Substitutions in a minibinder against a Bacillota dehydratase

The target is 3-hydroxyacyl-[acyl-carrier-protein] dehydratase from Bacillota.

Target sequence: MKKEEIYATLPHRYPMLFVDDIYEIDYGKHVRGVKNVSMNEPWVQGHFPEEPVFPGVLIIETMAQIGGFMFYSEEESKSLKAYLSKIDEVKFLRKVVPGEQLIVEADFISSFSKFAKVKCKGIVNGKAVAKAVVTYCFDEKINLEESK

Starting binder sequence: GEAERDYRYKYYAMLWNIAVDQLRIGGDGEYKATYDVAKIPPEKAKKYADLFMEWLENGDDPKVLKELRKRQ

Modelled complex:
């Protein structure tokens, strides 16, 4: 996905934009993207000076930002705004450090009215590093399960 | 508008709660709490959001570091 499209999709900017690329969007079902973790990010100086570790809360935020791209559609959903409503089932499994690529895979679970639940997984070198369930809230009703 | 800004304060306050819980629990594992924007007290939202953003941008604020690194 082009960087202009990422900027058009998310309002986030430095230092809160964690999406480096979106590899795959299956509208309303699945998304896969990446955050490259690097030594010159703002959190490195404080978390932790002797041992830089990408904060777990920022892994969660990264998964939430990438996961929201499954609601991006070139035809219909470009104007939808998503707000994060809730996060649960949080697991932290492995540390993420500078030099690593955090791959995020997100899969649709269900929707209700203006809400959608998504299962997110962070992966580094083929191993899960974090998981969470993210609930998005939209400005208007969404119809992701209409044809069933 | 003001409603969007108020939401953003609550959202960042929710992220702050995740960061604090991670430091207190000691890192890895399953967290049983649900982090819900609607459960953020409005009177605390801006304070916690400011702490989260200050920590994100500077990392070395004594108040923030004390809360994030308090563990045994």
């Amino acid at each position: 996905m082009k960087k202009e499209e990422i900027y058009a999709t998310l309002p986030h900017r430095y230092p809160m934009l964690f999406v480096d690329d979106i590899y795959e969007i299956d509208y309303g079902k699945h998304v896969r993207g990446v955050k490259n973790v690097s030594m010159n990010e703002p959190w490195v100086q404080g978390h932790f000076p002797e041992e830089p570790v990408f904060p777990g809360v920022l892994i969660i935020e990264t998964m939430a930002q990438i996961g929201g791209f499954m609601f991006y559609s070139e035809e219909e959903s470009k104007s939808l705004k998503a707000y994060l409503s809730k996060i649960d089932e949080v697991k932290f499994l492995r540390k993420v450090v500078p030099g690593e690529q955090l791959i995020v895979e997100a899969d649709f679970i269900s929707s209700f009215s203006k809400f959608a639940k998504v299962k997110c997984k962070g992966i580094v070198n083929g191993k899960a590093v974090a998981k969470a369930v993210v609930t998005y809230c939209f400005d208007e009703k969404i119809n992701l399960e209409e044809s069933k | 508008g003001e409603a969007e800004r108020d939401y953003r304060y609550k959202y960042y306050a929710m992220l702050w709660n995740i960061a604090v819980d991670q430091l207190r629990i000691g890192g890895d594992g399953e967290y049983k709490a649900t982090y819900d924007v609607a459960k953020i007290p409005p009177e605390k939202a801006k304070k916690y959001a400011d702490l989260f953003m200050e920590w994100l941008e500077n990392g070395d604020d004594p108040k923030v570091l004390k809360e994030l690194r308090k563990r045994q």

All structures and binding outcomes described here are computed predictions rather than measurements.

The first variant puts Glu30Lys into the binder's strand, where the glutamate lies against target Lys91. Predicted affinity is about unchanged, so the starting design remains the reference, the best design so far and the basis for the next variant. Lys30 finds no lasting partner, and binder Gly29 loses its backbone hydrogen bond to target Phe92. New polar contacts with target Lys86 and Asp88 may compensate.

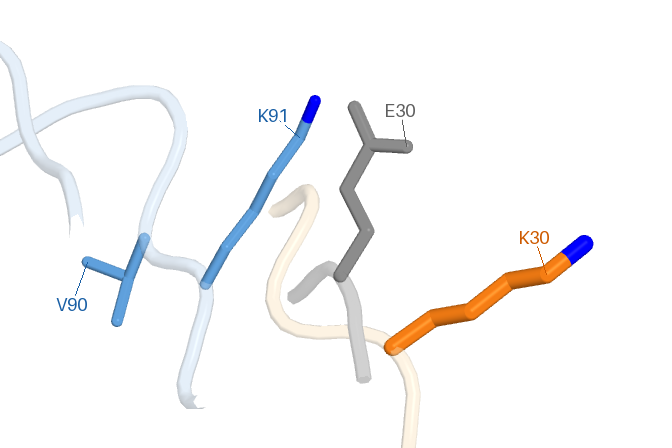
Glu30Lys beside target Val90 and Lys91, with the old side chain gray, the new one orange and target residues blue. Only one of the repeated predictions is pictured each time, with dashes for its possible hydrogen bonds; some don't hold up in repeat predictions, and the text doesn't count them.

Asp28Tyr replaces a strand residue that only grazes target Phe92, Leu93 and Arg94. The modelled interaction gets stronger, and this variant becomes the reference. Tyr28 rests on target Phe92, Arg94 and Lys95, probably because its ring can cover the phenylalanine and the aliphatic stems of the basic residues as a short carboxylate cannot.

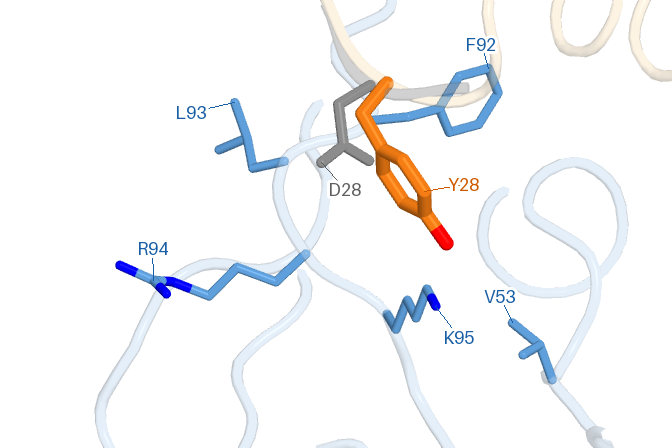
Asp28Tyr with target Phe92, Arg94 and Lys95.

Next comes Gln22Ala/Asp36Ser. Gln22, in the first helix, hydrogen-bonds to the backbone of target Gly56 and touches Phe92, while loop residue Asp36 lies against target Lys86. Predicted affinity decreases, and the reference stands. Ser36 still reaches Lys86, but Ala22 has no consistent contact. Shortening residue 22 seems the likelier cause, although the lost charge at 36 could contribute.

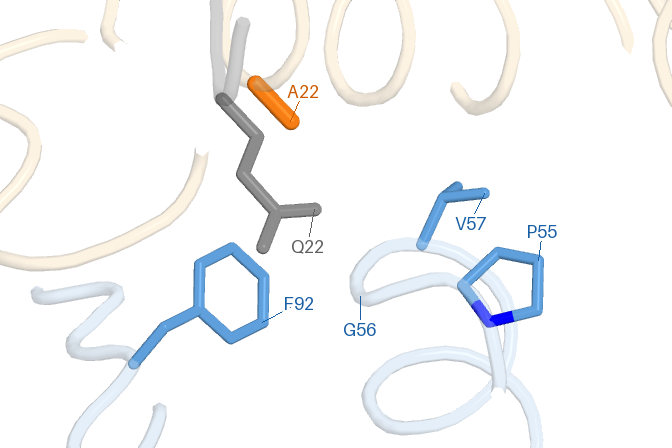
Gln22Ala with target Gly56, Val57 and Phe92.

Gln22Ile/Tyr28Ile changes two residues touching target Phe92, removing both the amide that bonds to Gly56 and the ring beside Arg94 and Lys95. The result is a predicted gain, and both are carried forward. Ile22 meets target Gly56, Val57 and Phe92, and Ile28 covers Phe92, Leu93 and Arg94. This patch appears to suit branched hydrophobic side chains, though neither substitution can be credited separately.

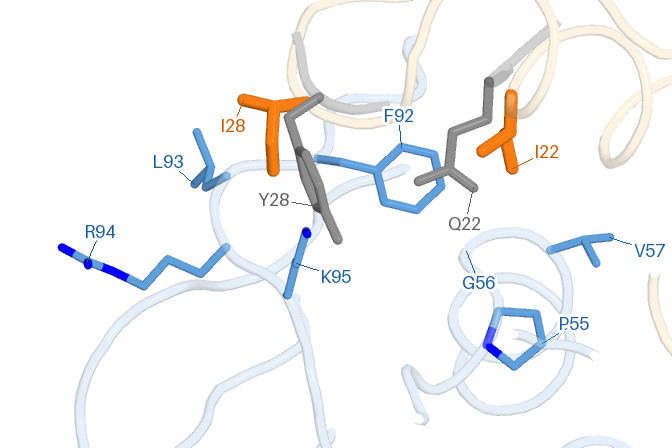
Gln22Ile/Tyr28Ile with target Gly56, Val57 and Phe92 to Lys95.

Ile18Val trims a first-helix residue that sits against target Val57. The modelled interaction holds steady, and the reference keeps Ile18. Valine maintains the contact, suggesting that the extra carbon adds little.

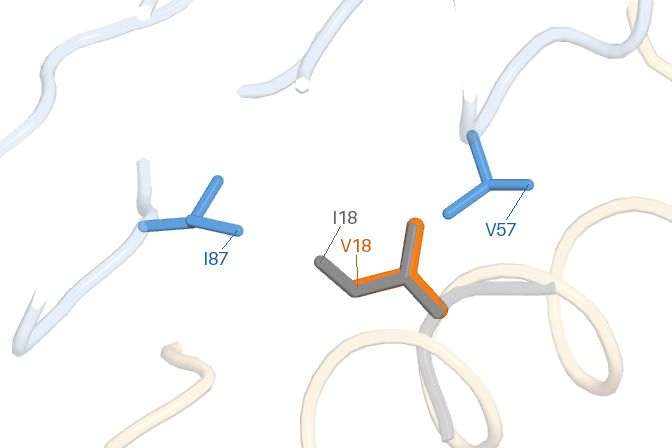
Ile18Val with target Val57 and Ile87.

In the strand, Ile28Asp/Gly29Tyr replaces the isoleucine lying over target Phe92, Leu93 and Arg94 and the glycine whose backbone pairs with Phe92. This brings a predicted loss, and neither is kept. Tyr29 preserves the pairing and touches target Leu93, but Asp28 disengages, and binder Tyr31 loses its backbone bond to target Val90. Lost nonpolar cover at 28 would fit the earlier Asp28Tyr result, though Tyr29 may also disturb the strand.

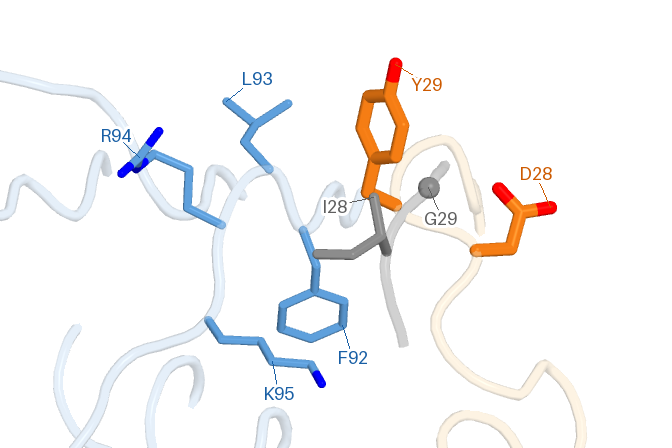
Ile28Asp/Gly29Tyr with target Phe92 to Lys95.

Met14Lys/Ile28Trp alters the same strand isoleucine together with a first-helix methionine that contacts target Leu84 and Ile87. Predicted affinity decreases sharply, so the reference is retained. The binder cannot be placed reliably on the target, leaving no contacts to interpret. A charge against nonpolar residues at 14 and an oversized ring at 28 are both possible causes.

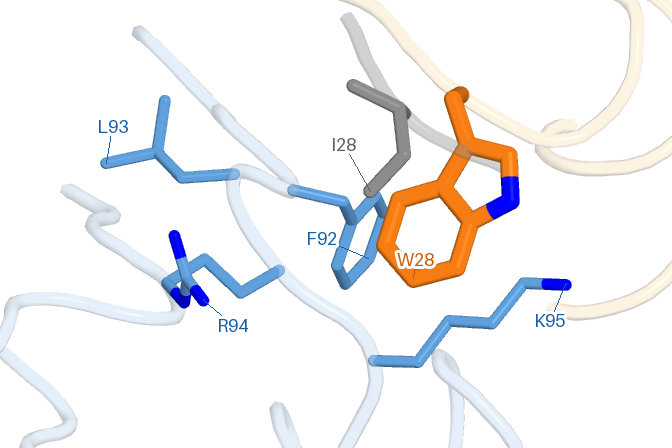
Ile28Trp with target Phe92 to Lys95.

Tyr11Asn/Leu15Ile changes successive turns of the first helix. Tyr11 hydrogen-bonds to target His12 and Glu61 and leans on Leu84, while Leu15 touches target Val57. The modelled interaction gets much weaker, and the pair is dropped. Ile15 still meets Val57. Asn11 bonds to the backbone of target Leu84 but no longer reaches His12 or Glu61. It may be too short, or the beta-branched Ile15 may sit poorly in the helix.

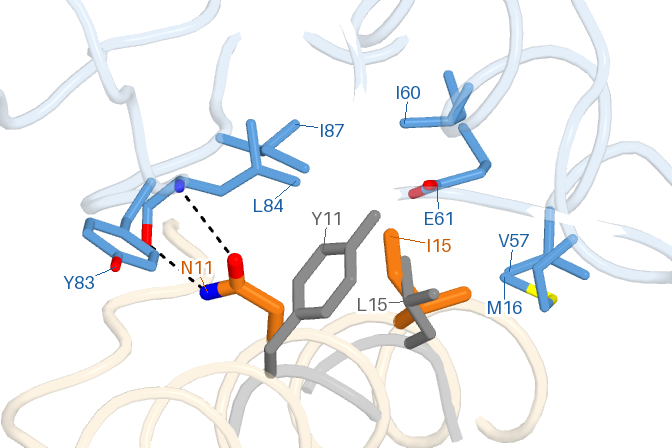
Tyr11Asn/Leu15Ile with target Val57, Glu61 and Leu84.

Leu15Tyr, made alone, enlarges that leucine beside target Val57. Predicted affinity decreases, and Leu15 stays. The tyrosine adds contacts with target Leu84 and Ile87 and a hydrogen bond to Glu61, but binder Phe52 and Leu56 both lose touch with target Met16. The ring plausibly makes its contacts at the expense of the second helix.

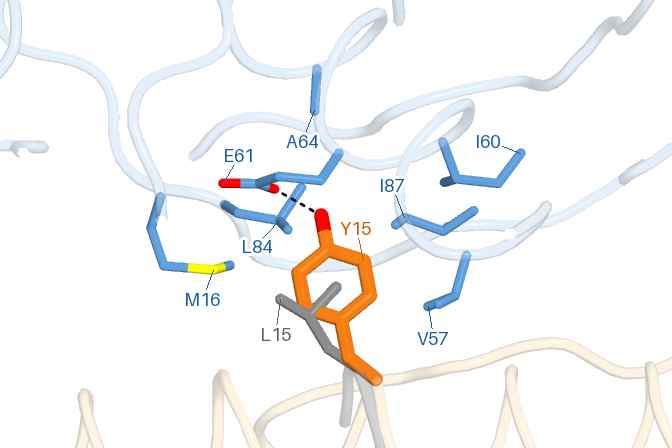
Leu15Tyr with target Met16, Val57, Glu61, Leu84 and Ile87.

Tyr12Phe/Asp36Asn removes a hydroxyl from the first-helix residue on target Met16 and a charge from the loop residue on target Lys86. There is no clear predicted gain or loss, and the reference is unchanged. Both new side chains keep those partners, so neither hydroxyl nor charge seems essential.

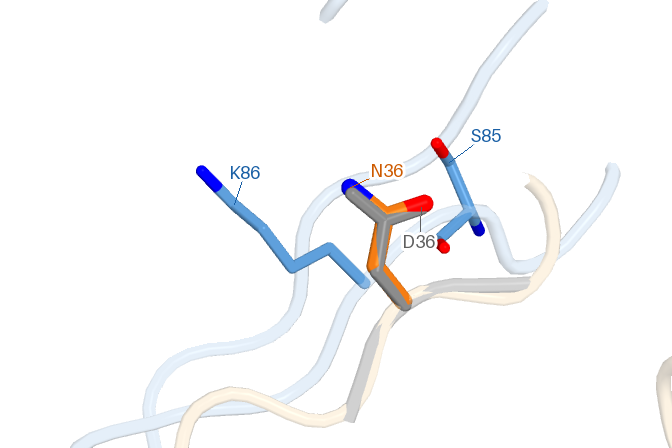
Asp36Asn with target Ser85 and Lys86.

Tyr11Lys/Tyr31Leu replaces the helix tyrosine bonded to target His12 and Glu61 and a loop tyrosine lying on target Val90 and Phe92. Predicted affinity increases, making this the reference. Lys11 forms a salt bridge with target Glu61 and still touches Leu84, while Leu31 keeps both its partners and the backbone bond to Val90. Either the charge pairing or a better fit of the smaller leucine could be responsible.

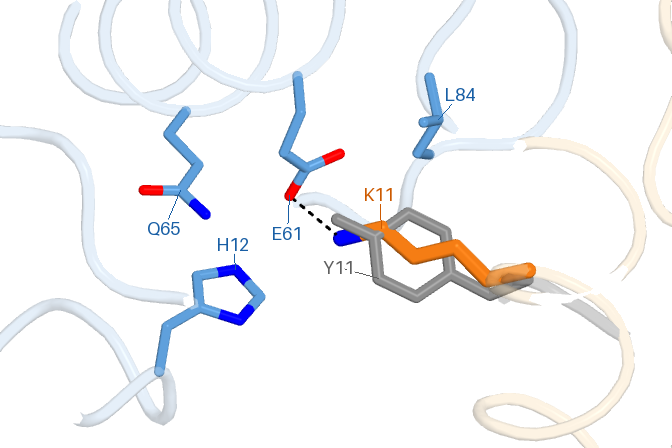
Tyr11Lys with target His12, Glu61 and Leu84.

Gly27Glu/Asp60Ala involves two loop residues with only glancing contacts, Gly27 with target Phe92 and Asp60 with target Gly46. The modelled interaction gets stronger, and both join the reference. Glu27 hydrogen-bonds to target His47 and the Gly56 backbone, Ala60 settles against target Trp43 and His47, and binder Gly59 gains a backbone bond to that histidine. Engaging this region from two loops apparently outweighs the contacts that binder Trp55 and Leu56 give up, although each substitution's share is unknown.

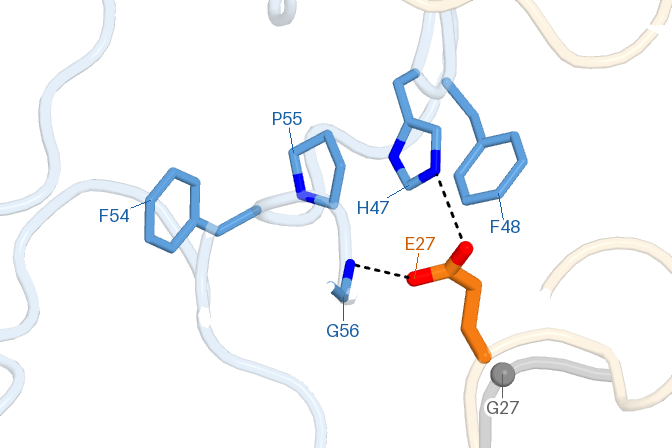
Gly27Glu with target His47, Phe48 and Gly56.

Back in the first helix, Lys11Met/Ile25Val removes the salt bridge to target Glu61 and shortens a residue that just brushes target Phe92. Predicted affinity stays level, and neither is adopted. Met11 retains the contact with target Leu84, while Val25 has no regular partner. The salt bridge thus looks dispensable when a long nonpolar side chain takes its place.

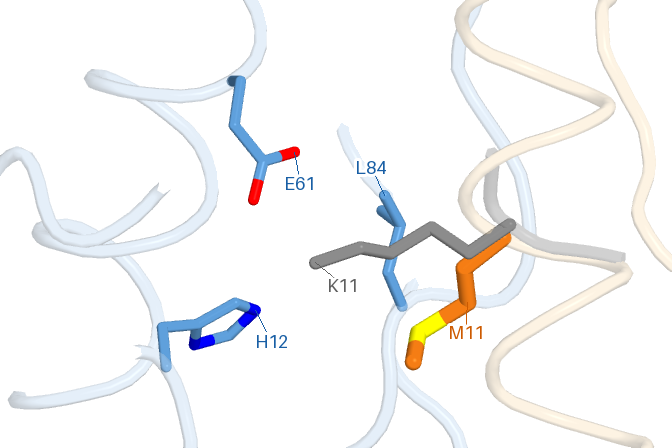
Lys11Met with target His12, Glu61 and Leu84.

Ile18Tyr/Pro62Glu changes the isoleucine on target Val57 and a third-helix proline resting against target His47 and Phe48. A predicted loss follows, leaving the reference in place. Tyr18 reaches target Ile60, Ile87 and Val90 and bonds to the Ile87 backbone, whereas Glu62 merely skims target Gly46. Losing the proline's contact with two aromatic rings may be the cost, but so may the tyrosine's bulk or its departure from Val57.

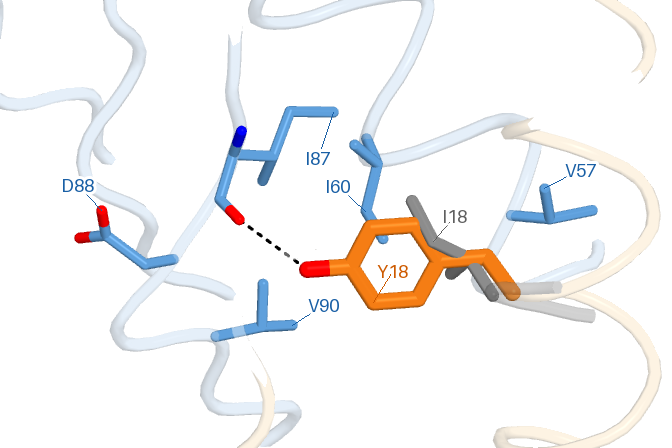
Ile18Tyr with target Val57, Ile60, Ile87 and Val90.

Lys11Tyr/Ile28Leu exchanges the lysine paired with target Glu61 and the strand isoleucine, now on target Phe92, Arg94 and Lys95. The modelled interaction is about as strong as before, so the reference stands. Tyr11 regains its bonds to target His12 and Glu61, and Leu28 covers target Phe92, Leu93 and Arg94. Both positions seem to accept alternatives, which hints, without proving it, that Leu31 mattered in the earlier predicted gain.

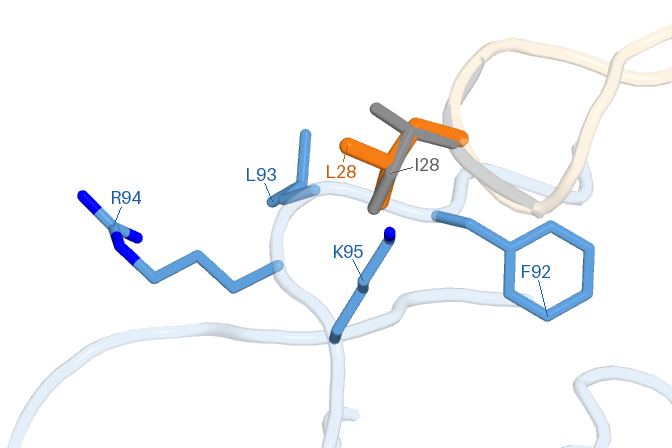
Ile28Leu with target Phe92 to Lys95.

Tyr12Leu removes the first-helix ring that lies on target Met16. Predicted affinity hardly moves, and Tyr12 is retained. Leu12 makes only marginal contact with Met16, so either this contact matters little or new ones, such as binder Met53 against target Pro15, offset it.

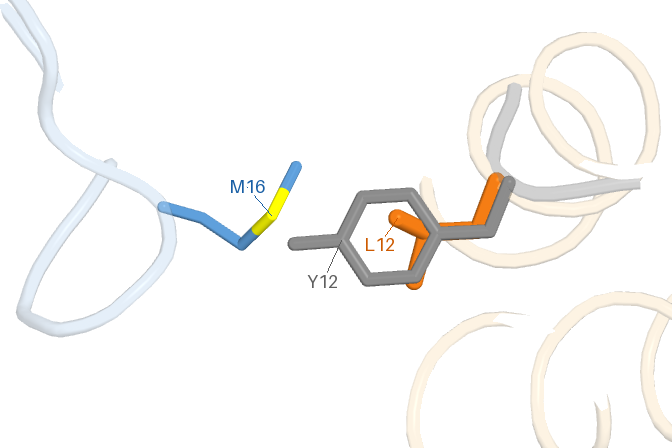
Tyr12Leu with target Met16.

The best design overall is the reference carrying Tyr11Lys/Gln22Ile/Gly27Glu/Asp28Ile/Tyr31Leu/Asp60Ala. It shows a large predicted gain over the start, and its interface is modelled with confidence.

Final binder sequence: GEAERDYRYKKYAMLWNIAVDILRIGEIGELKATYDVAKIPPEKAKKYADLFMEWLENGADPKVLKELRKRQ

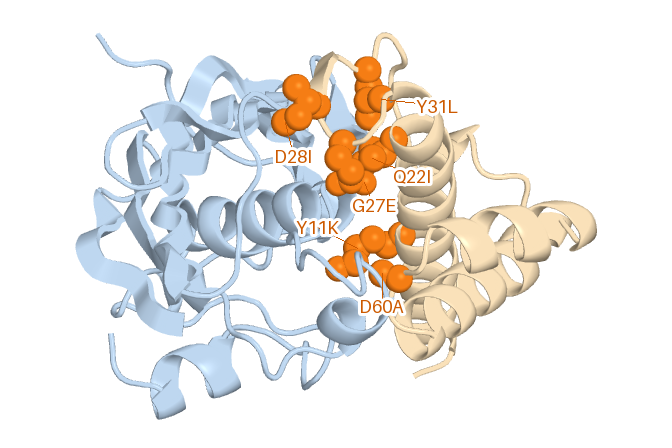
The whole final complex, with the target pale blue, the binder pale orange and side chains that differ from the start as orange spheres.

The predictions favor a binder that pairs its backbone with the target's, through binder residues 29, 31, 35 and 37 to target Phe92, Val90, Ile87 and Ser85, and surrounds Phe92 with nonpolar side chains. The clearest case is binder position 28, where tyrosine outperforms aspartate and isoleucine or leucine also serves. Isoleucine at 22 and leucine at 31 complete that patch, each having arrived in a favorable pair. Around target His47, the preferred arrangement is a hydrogen-bonding Glu27 with a small nonpolar Ala60, and Pro62 retained.

Along the binder's first helix, the predictions favor moderately sized hydrophobic residues at 14, 15 and 18, facing target Val57, Leu84 and Ile87, and a long side chain at 11, whether lysine, methionine or tyrosine. Positions 12, 25, 30 and 36 tolerate some change. Tyrosine at 15 and aspartate at 28 are best avoided. Asn11, Lys14, Ile15, Tyr18, Ala22, Trp28, Tyr29, Ser36 and Glu62 call for caution in the binder, although each was tested only as half of a pair with a predicted loss.